# Tuning a minibinder against a NYN domain-containing protein

The target is a NYN domain-containing protein from Nitrospirota.

Target sequence: MSLIIIDGYNLIGIQHGDLQKERSALIDRLAAYRKAKGHDITLVFDGWKSGGQKDMTEGIAGIRVIYSRLGDRADLVIKRMISGDKKDWIVITSDRDIMAHAWASGSVPVRSEVFERCLHSAEGSGGGDDAASEEDEEPAHKGSAHTLSRKDKALQRVLRKL

Starting binder: QQEEEEYSPEELEQQLKYVEEQIKKFEEEYNRPGGPKKYRDWLKLKIKRFKELREKVKKRLKKAKQ

The two are predicted to dock like this:
């Protein structure tokens, strides 16, 4: 139901000692998450193999995987997609510039560590699927109360869907 | 059943550059004051893990150049 776009290198592990295998392991985790939650998931990586002249998009296990062309970083691809499609994205990133761009584009950014907890919860730690993930919300210092309330409400709505 | 990926030295150098850039980005974020403890712990773990990956890539690059 929700449209999720992910900065993939925020979430990769090091289980296999090989960057390509770490990408594959992440794709497997996200495929299981998609089966459990039914979200539309796009995963973006930098293209670092030689010979890449254009962005590459492929479907793997129901996940849309995008590799940026050489010379482009994953953040450019993400910004282009969330600005161009006029859709409400949930943007998974820990990059402050991408988060600011998401808010400016009407999308909702979620920090990568928050989403990683959602992945872990969905992977079935046995019977530990309590719907109430404790979210650490940093208390915002005083700003515009209306502005903070709107972003807080949007984030809370998104977190309930994840 | 593991299949070891064969990378050229050029591909391994690109991987190393990428990993070092990610370490730098995470360290810059970690060194900013403030933030929730869970986020700071997550950053610390990411830095540690990426530094471990960096060393593995360096080892593979050294072998590929021999």
């Amino acid at each position: 139901m929700s449209l999720i776009i992910i900065d993939g290198y925020n979430l990769i592990g090091i289980q296999h000692g090989d960057l390509q295998k770490e990408r594959s392991a992440l794709i497997d985790r996200l495929a299981a998450y998609r089966k459990a939650k039914g979200h539309d998931i796009t995963l973006v990586f930098d293209g670092w193999k030689s010979g890449g002249q254009k962005d590459m998009t492929e479907g793997i296990a129901g996940i849309r995987v995008i590799y940026s062309r050489l010379g482009d970083r994953a953040d450019l691809v993400i910004k282009r997609m969330i600005s161009g499609d006029k859709k409400d994205w949930i943007v998974i990133t820990s990059d402050r510039d991408i988060m600011a761009h998401a808010w400016a584009s009407g999308s909702v950014p979620v920090r990568s560590e928050v989403f990683e907890r959602c992945l872990h919860s969905a992977e079935g730690s046995g019977g530990g699927d309590d719907a109430a993930s404790e979210e650490d919300e940093e208390p915002a210092h005083k700003g515009s109360a209306h502005t903070l309330s709107r972003k807080d409400k949007a984030l809370q709505r998104v977190l309930r869907k994840l | 059943q593991q299949e070891e990926e064969e990378y050229s030295p050029e591909e391994l150098e690109q991987q190393l550059k990428y990993v070092e850039e990610q370490i730098k980005k995470f360290e810059e974020e970690y060194n900013r004051p403030g933030g929730p403890k869970k986020y700071r712990d997550w950053l610390k773990l990411k830095i540690k893990r990426f530094k471990e990956l960096r060393e593995k890539v360096k080892k593979r690059l050294k072998k590929a150049k021999q």

Every structure and binding outcome here is a computed prediction, and nothing has been measured.

## Helix 2 and the loop before it

Is R32Y+K38R+F50W a favourable change? Yes, predicted binding improves greatly, and this mutant becomes the parent. The binder's Y32 still rests on the target's R96, without the like-charge pairing that arginine brought. At binder position 38, arginine now lies against the target's R117, although both are positive. The binder's W50 spreads over the target's I12, I14 and L19, where phenylalanine reached only I12. Less repulsion and more buried greasy surface are plausible reasons, but no single swap can take the credit.

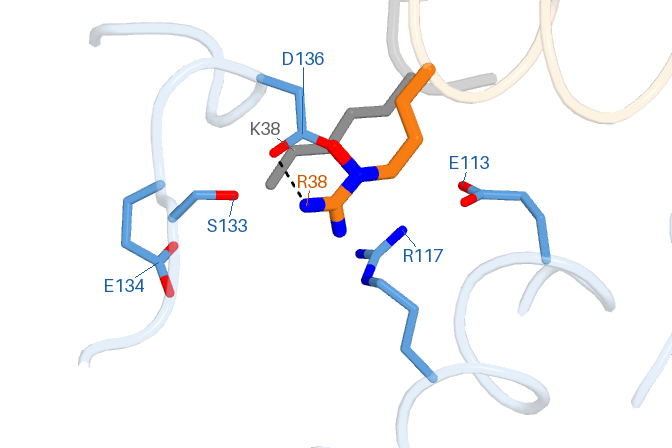
K38R near the target's E113 and R117, with the old side chain in gray, the new one in orange and target residues in blue. Here and below, any dashes link polar atoms that lie close in one sampled model; some don't hold up in repeat predictions, and the text doesn't count them.

Does E29L help or hurt? It hurts predicted binding, so the parent stays. Near the end of the binder's helix 1, E29 lies against the target's R96 and forms a salt bridge with it. Leucine touches the target's S94 instead, and that nonpolar contact is probably a poor trade for a charge pair.

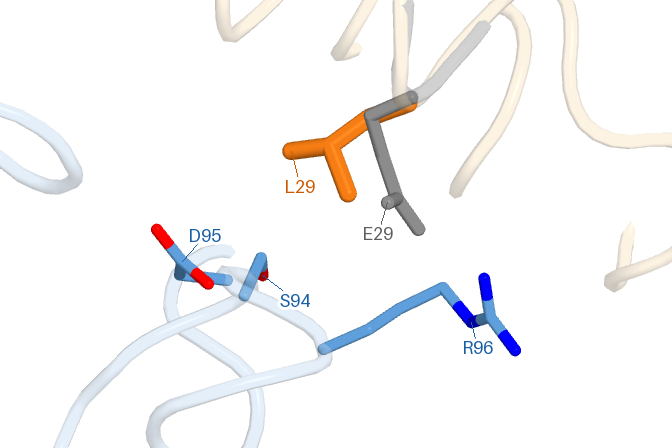
E29L beside the target's S94, D95 and R96.

What happens to binding if we go with K46I? It is predicted to get much weaker, and the swap is dropped. In the parent, K46 on helix 2 donates a hydrogen bond to the backbone of the target's I12 and pairs with the target's E116. Isoleucine can do neither. The mutant has no reliable bound structure, which suggests that the lysine's charged tip helps hold the binder in place.

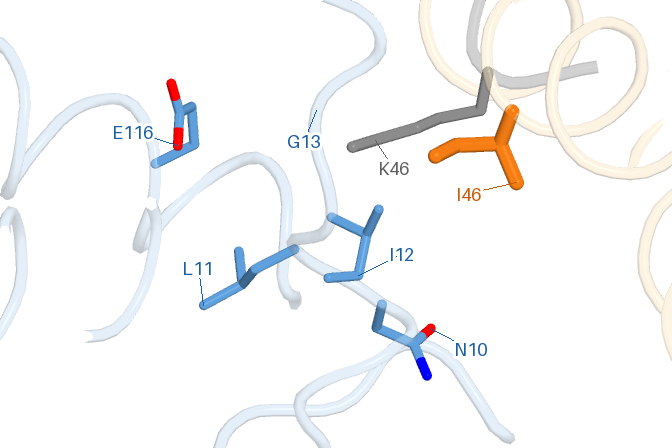
K46I with the target's N10 to G13 and E116.

How does R49I rate for affinity? Strongly negative, most likely, so arginine stays. The binder's R49 lies against the target's I14, and isoleucine keeps that contact while adding the target's G13. Far away, though, the binder's Y7 lets go of the target's D18 and Q20. The local contacts don't explain the drop. One possibility is that a side chain branched so close to the backbone sits badly in this helix.

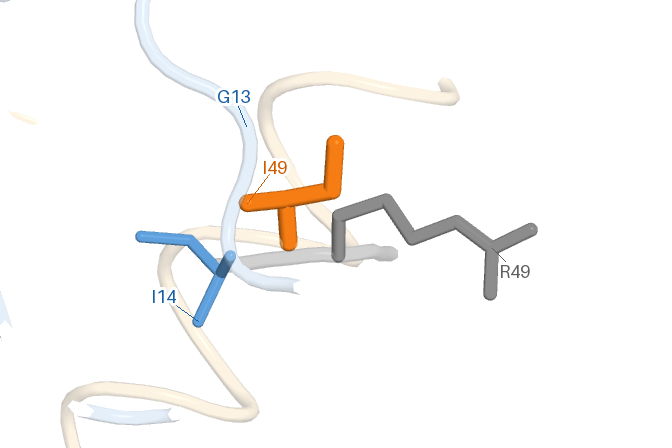
R49I next to the target's G13 and I14.

## Helix 1 and the target's W48 loop

What's the call on Q14N: keep, cut or indifferent? Keep, because modelled binding improves, making this the new parent. The binder's Q14 only grazes the target's W48, K49 and S50. Asparagine, one carbon shorter, settles against W48 and hydrogen bonds to its backbone. The binder's Y7 and E11 also gain contact with that tryptophan, while its Y18 trades a hydrogen bond to the target's D46 for one to the G47 backbone. The shorter side chain may let the helix sit more snugly here.

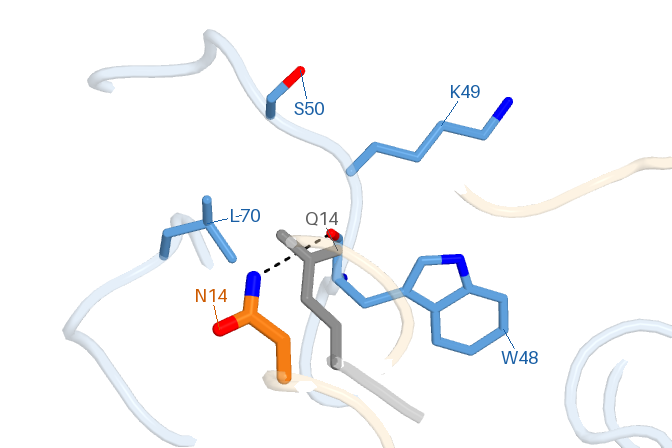
Q14N with the target's W48, K49, S50 and L70.

Which way does binding move with Y18E+E29T+R49K? Sharply downward in the prediction, and none of the swaps is kept. The binder's Y18 covers the target's D46, G47 and W48, whereas glutamate shifts toward the target's Y9 and L19 and pairs with R23. Threonine at binder position 29 gives up the salt bridge to the target's R96, and lysine at 49 still touches the target's I14. The binder's N14 also loses its hydrogen bond. The missing R96 bridge echoes E29L, but the blame can't be divided.

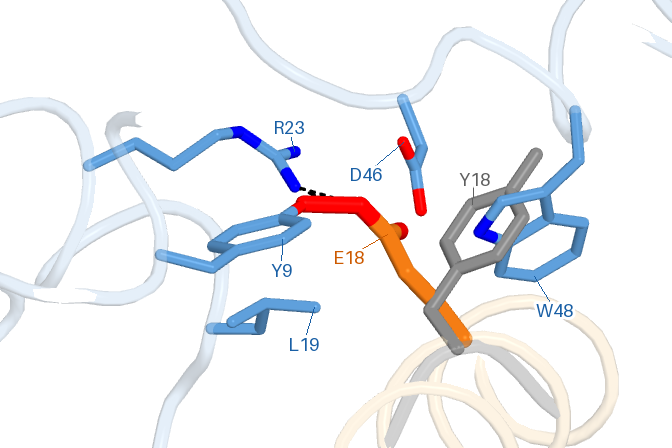
Y18E, with the old binder laid onto the new pose, among the target's Y9, L19, R23, D46 and W48.

Would E10M+N14Q+F26Y be favourable? No, it is predicted to be very unfavourable, and the parent stands. At binder position 10, glutamate brushes the target's S50 and L70, while methionine finds no lasting partner. Glutamine at 14 undoes the earlier gain, losing the backbone hydrogen bond to the target's W48. The binder's F26 rests on the target's N10, but tyrosine bonds to the target's Y9 backbone instead. The reversal at 14 probably accounts for some of the loss.

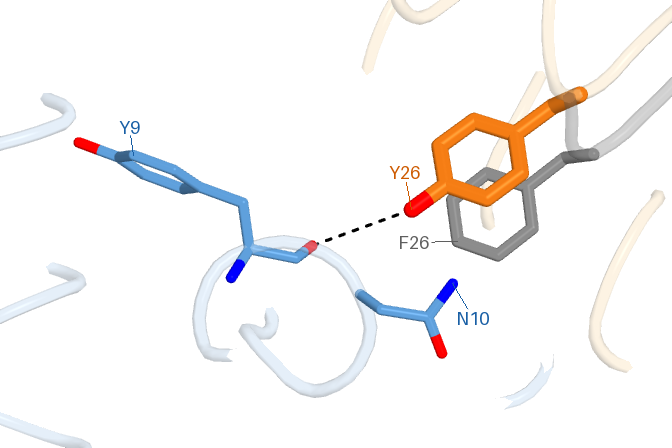
F26Y beside the target's Y9 and N10.

Does Y18L+E21D help or hurt? It helps, by prediction, and both swaps pass into a new parent. Leucine at binder position 18 gives up tyrosine's hydrogen bond to the target's G47 and nestles among its Y9, D46 and W48. Aspartate at 21 keeps the salt bridge to the target's R73 with a shorter reach. Elsewhere, the binder's E10 gains a hydrogen bond to the target's S50, and its E29 gains one to the R96 backbone. A smaller residue at 18 may seat the helix better, though this pair alone can't establish that.

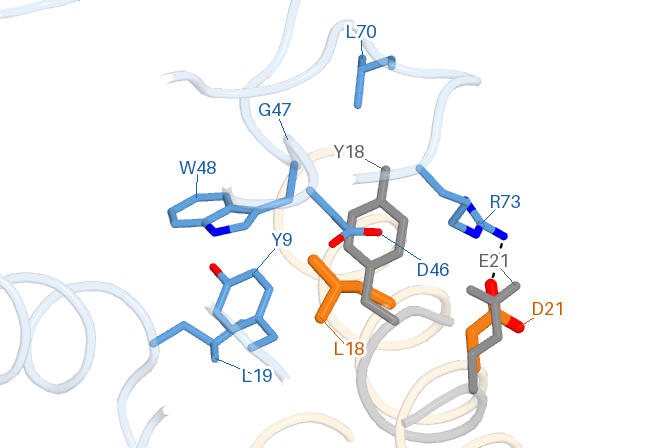
Y18L+E21D with the target's Y9, D46, W48 and R73 among the surrounding residues.

## Both helices, from the target's I14 to its R73

What becomes of binding with R49V? The model has it weakening drastically, so the swap is discarded. The parent's R49 lies along the target's I14, while the valine mutant yields no dependable complex. Valine and isoleucine both branch near the backbone and lack arginine's length and charge. Any of those differences could matter, but a hydrophobic neighbour evidently doesn't guarantee that a hydrophobic swap will suit.

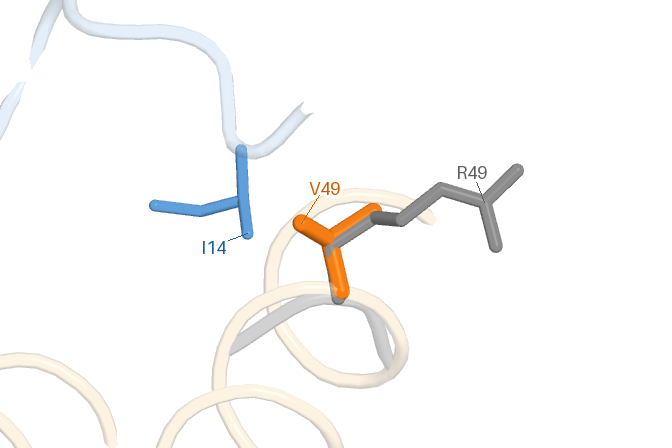
R49V laid onto the earlier design's pose, next to the target's I14.

Is E10Y+K17E+D21Q positive, negative or null for affinity? Null, most likely, and the parent is retained. Tyrosine at binder position 10 loses the hydrogen bond to the target's S50. Glutamate at 17 pairs with the target's K49, where lysine had no regular partner. Glutamine at 21 touches the target's R73 but can't form a salt bridge. One charge pair may be offsetting the loss of another, or neither may count for much.

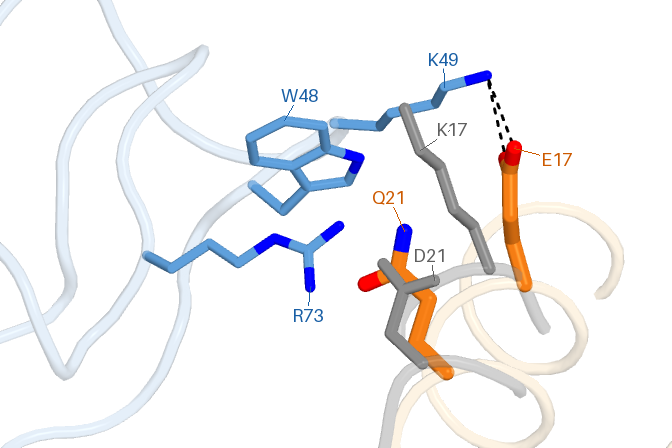
D21Q and K17E with the target's W48, K49 and R73.

Should we keep L18Q, cut it or shrug? Shrug, since computed binding is essentially flat, and leucine stays. Glutamine at this binder position still touches the target's Y9 and W48, dropping D46 and adding a hydrogen bond to Y9. The binder's E10 loses its bond to the target's S50. The site seems to accept a medium-sized, uncharged side chain, polar or not.

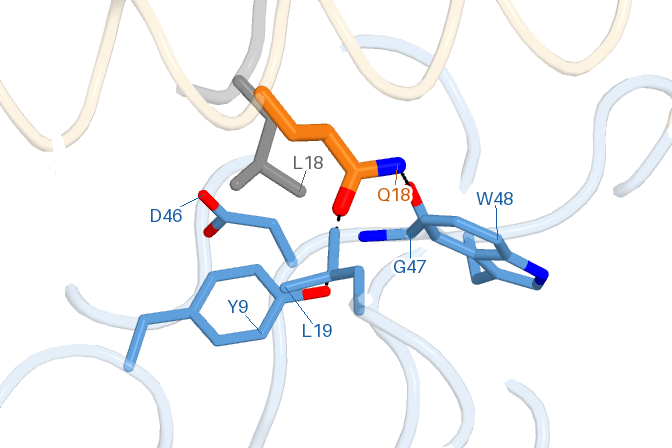
L18Q among the target's Y9, L19, D46, G47 and W48.

In which direction does E10V+Q15R+K46G take binding? Steeply downward, the model says, so all three are dropped. No trustworthy complex emerges, leaving only the old contacts to read. The binder's E10 bonds to the target's S50, and its Q15 rests on the target's L19 and W48. Its K46 ties the target's L11 and I12 backbone to E116. Glycine erases that link and tends to loosen helices. Given K46I, it is the leading suspect, although the other swaps may contribute.

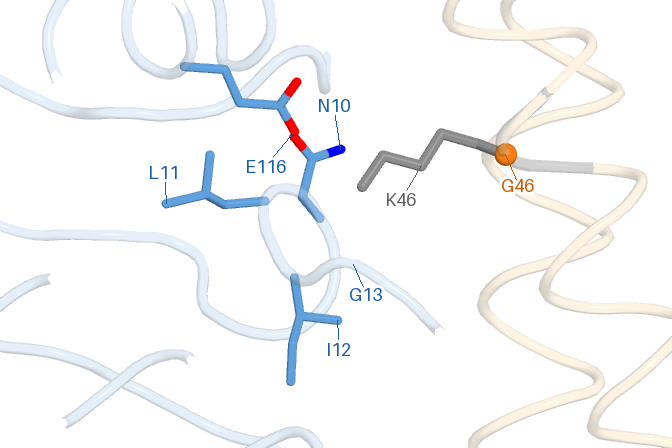
K46G laid onto the earlier design's pose, with the target's N10 to G13 and E116.

Is D21E a change for the better? It is predicted to be neutral, so the parent keeps aspartate. Either acid at this binder position forms the salt bridge with the target's R73, and glutamate adds some contact along its side chain. Because this mutant reverses half of Y18L+E21D at no clear cost, it points to Y18L as the source of that gain.

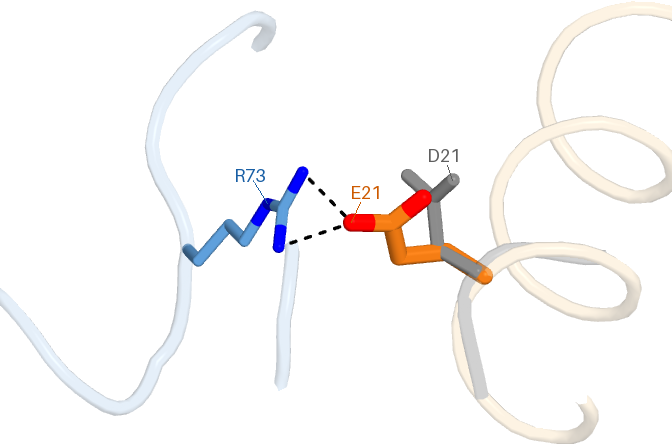
D21E facing the target's R73.

Does E10R+N14H+K17L help or hurt? Neither, as modelled, and the parent is unchanged. Arginine at binder position 10 loses the target's S50, and position 17 has no lasting contact as either lysine or leucine. Histidine at 14 only skims the target's W48, without asparagine's hydrogen bond. The contacts don't explain why these losses cost so little, but they warn against treating that bond as indispensable.

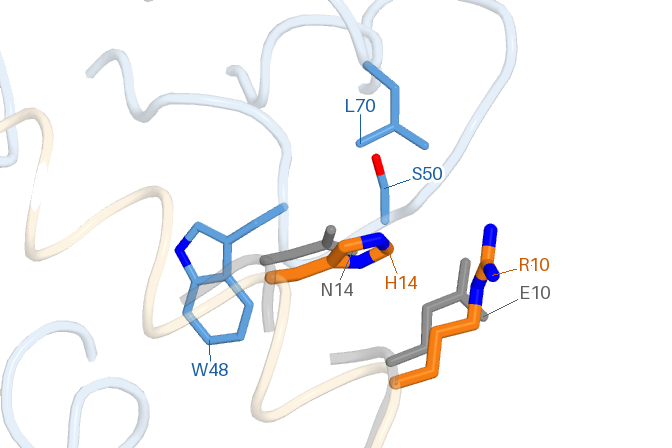
N14H and E10R with the target's W48, S50 and L70.

## Around the target's S94 to R96

What happens if we choose F26Y+Y32G+L43M? Expected binding falls a long way, and the mutant is set aside. Tyrosine at binder position 26 again exchanges contact with the target's N10 for a bond to its Y9 backbone. Glycine at 32 removes the ring that lay on the target's R96, and the binder's P33 takes up contact there. Methionine at 43 loses leucine's faint touch on the target's S94. Both F26Y mutants fare badly, but neither tests that swap alone.

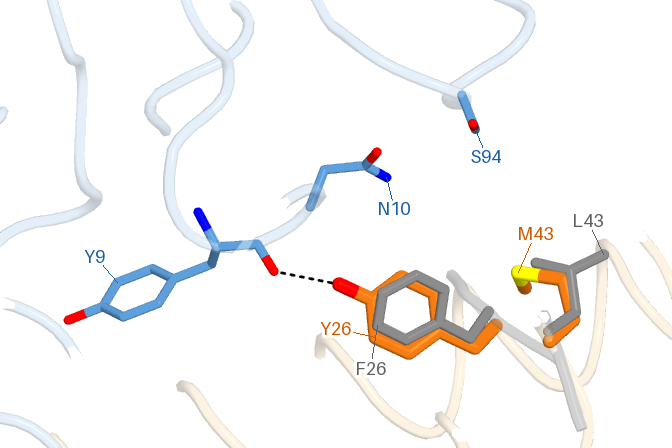
F26Y and L43M near the target's Y9, N10 and S94.

How would we rate E11F+E29R for affinity? Very negative, most likely, so neither is adopted. The binder's E11 spans the target's W48, K49 and S50, while phenylalanine keeps only K49. Arginine at binder position 29 pairs with the target's D95 but abandons both the salt bridge and the backbone hydrogen bond to R96. Either swap could be responsible, though every mutant that replaces E29 has fared worse.

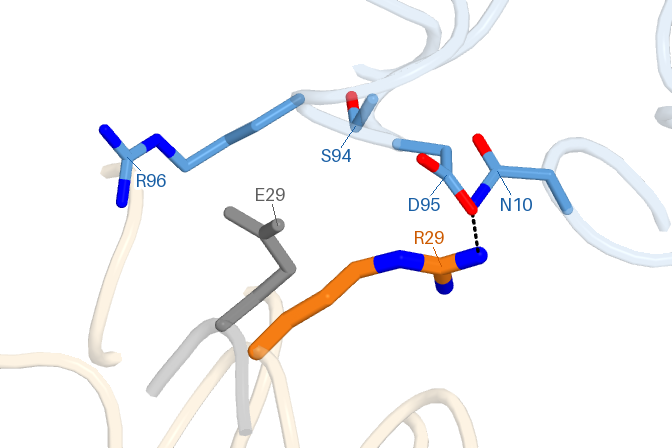
E29R with the target's N10, S94, D95 and R96.

## What this target wants

The best design is R32Y+K38R+F50W+Q14N+Y18L+E21D, predicted to bind far better than the starting binder.

Final binder: QQEEEEYSPEELENQLKLVEDQIKKFEEEYNYPGGPKRYRDWLKLKIKRWKELREKVKKRLKKAKQ

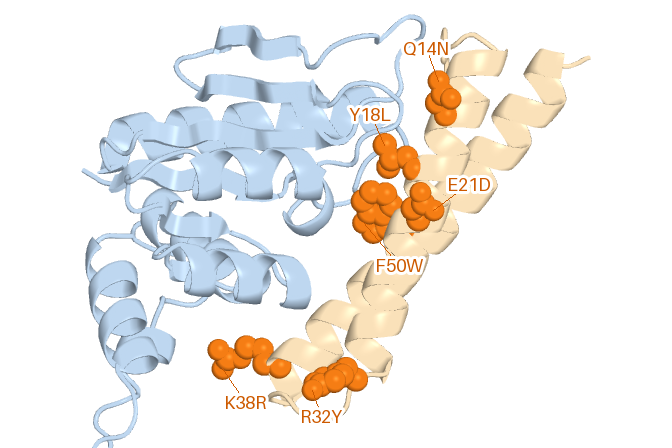
The final complex, with the target in pale blue, the binder in pale orange and the side chains that differ from the start as orange spheres.

On the binder's helix 2, the predictions favor lysine at 46, reaching the target's L11 and I12 backbone and E116, and arginine at 49, along the target's I14. The binder's Y39, W42 and L53 supply further aromatic and greasy contact, though they were never varied. Tryptophan at 50, arginine at 38 and tyrosine at 32 in the preceding loop are favored as a set.

On helix 1, the predictions favor glutamate at 29 for the target's R96. Near the target's W48, they prefer asparagine to glutamine at 14 and a medium-sized, uncharged residue at 18, either leucine or glutamine. Either acid serves at 21, and positions 10 and 17 appear tolerant.

The predictions argue most clearly against replacing the binder's K46 or E29, or putting isoleucine or valine at 49. Tyrosine at 26, glutamate at 18, glycine at 32 and phenylalanine at 11 also deserve caution, although each was seen only alongside other swaps.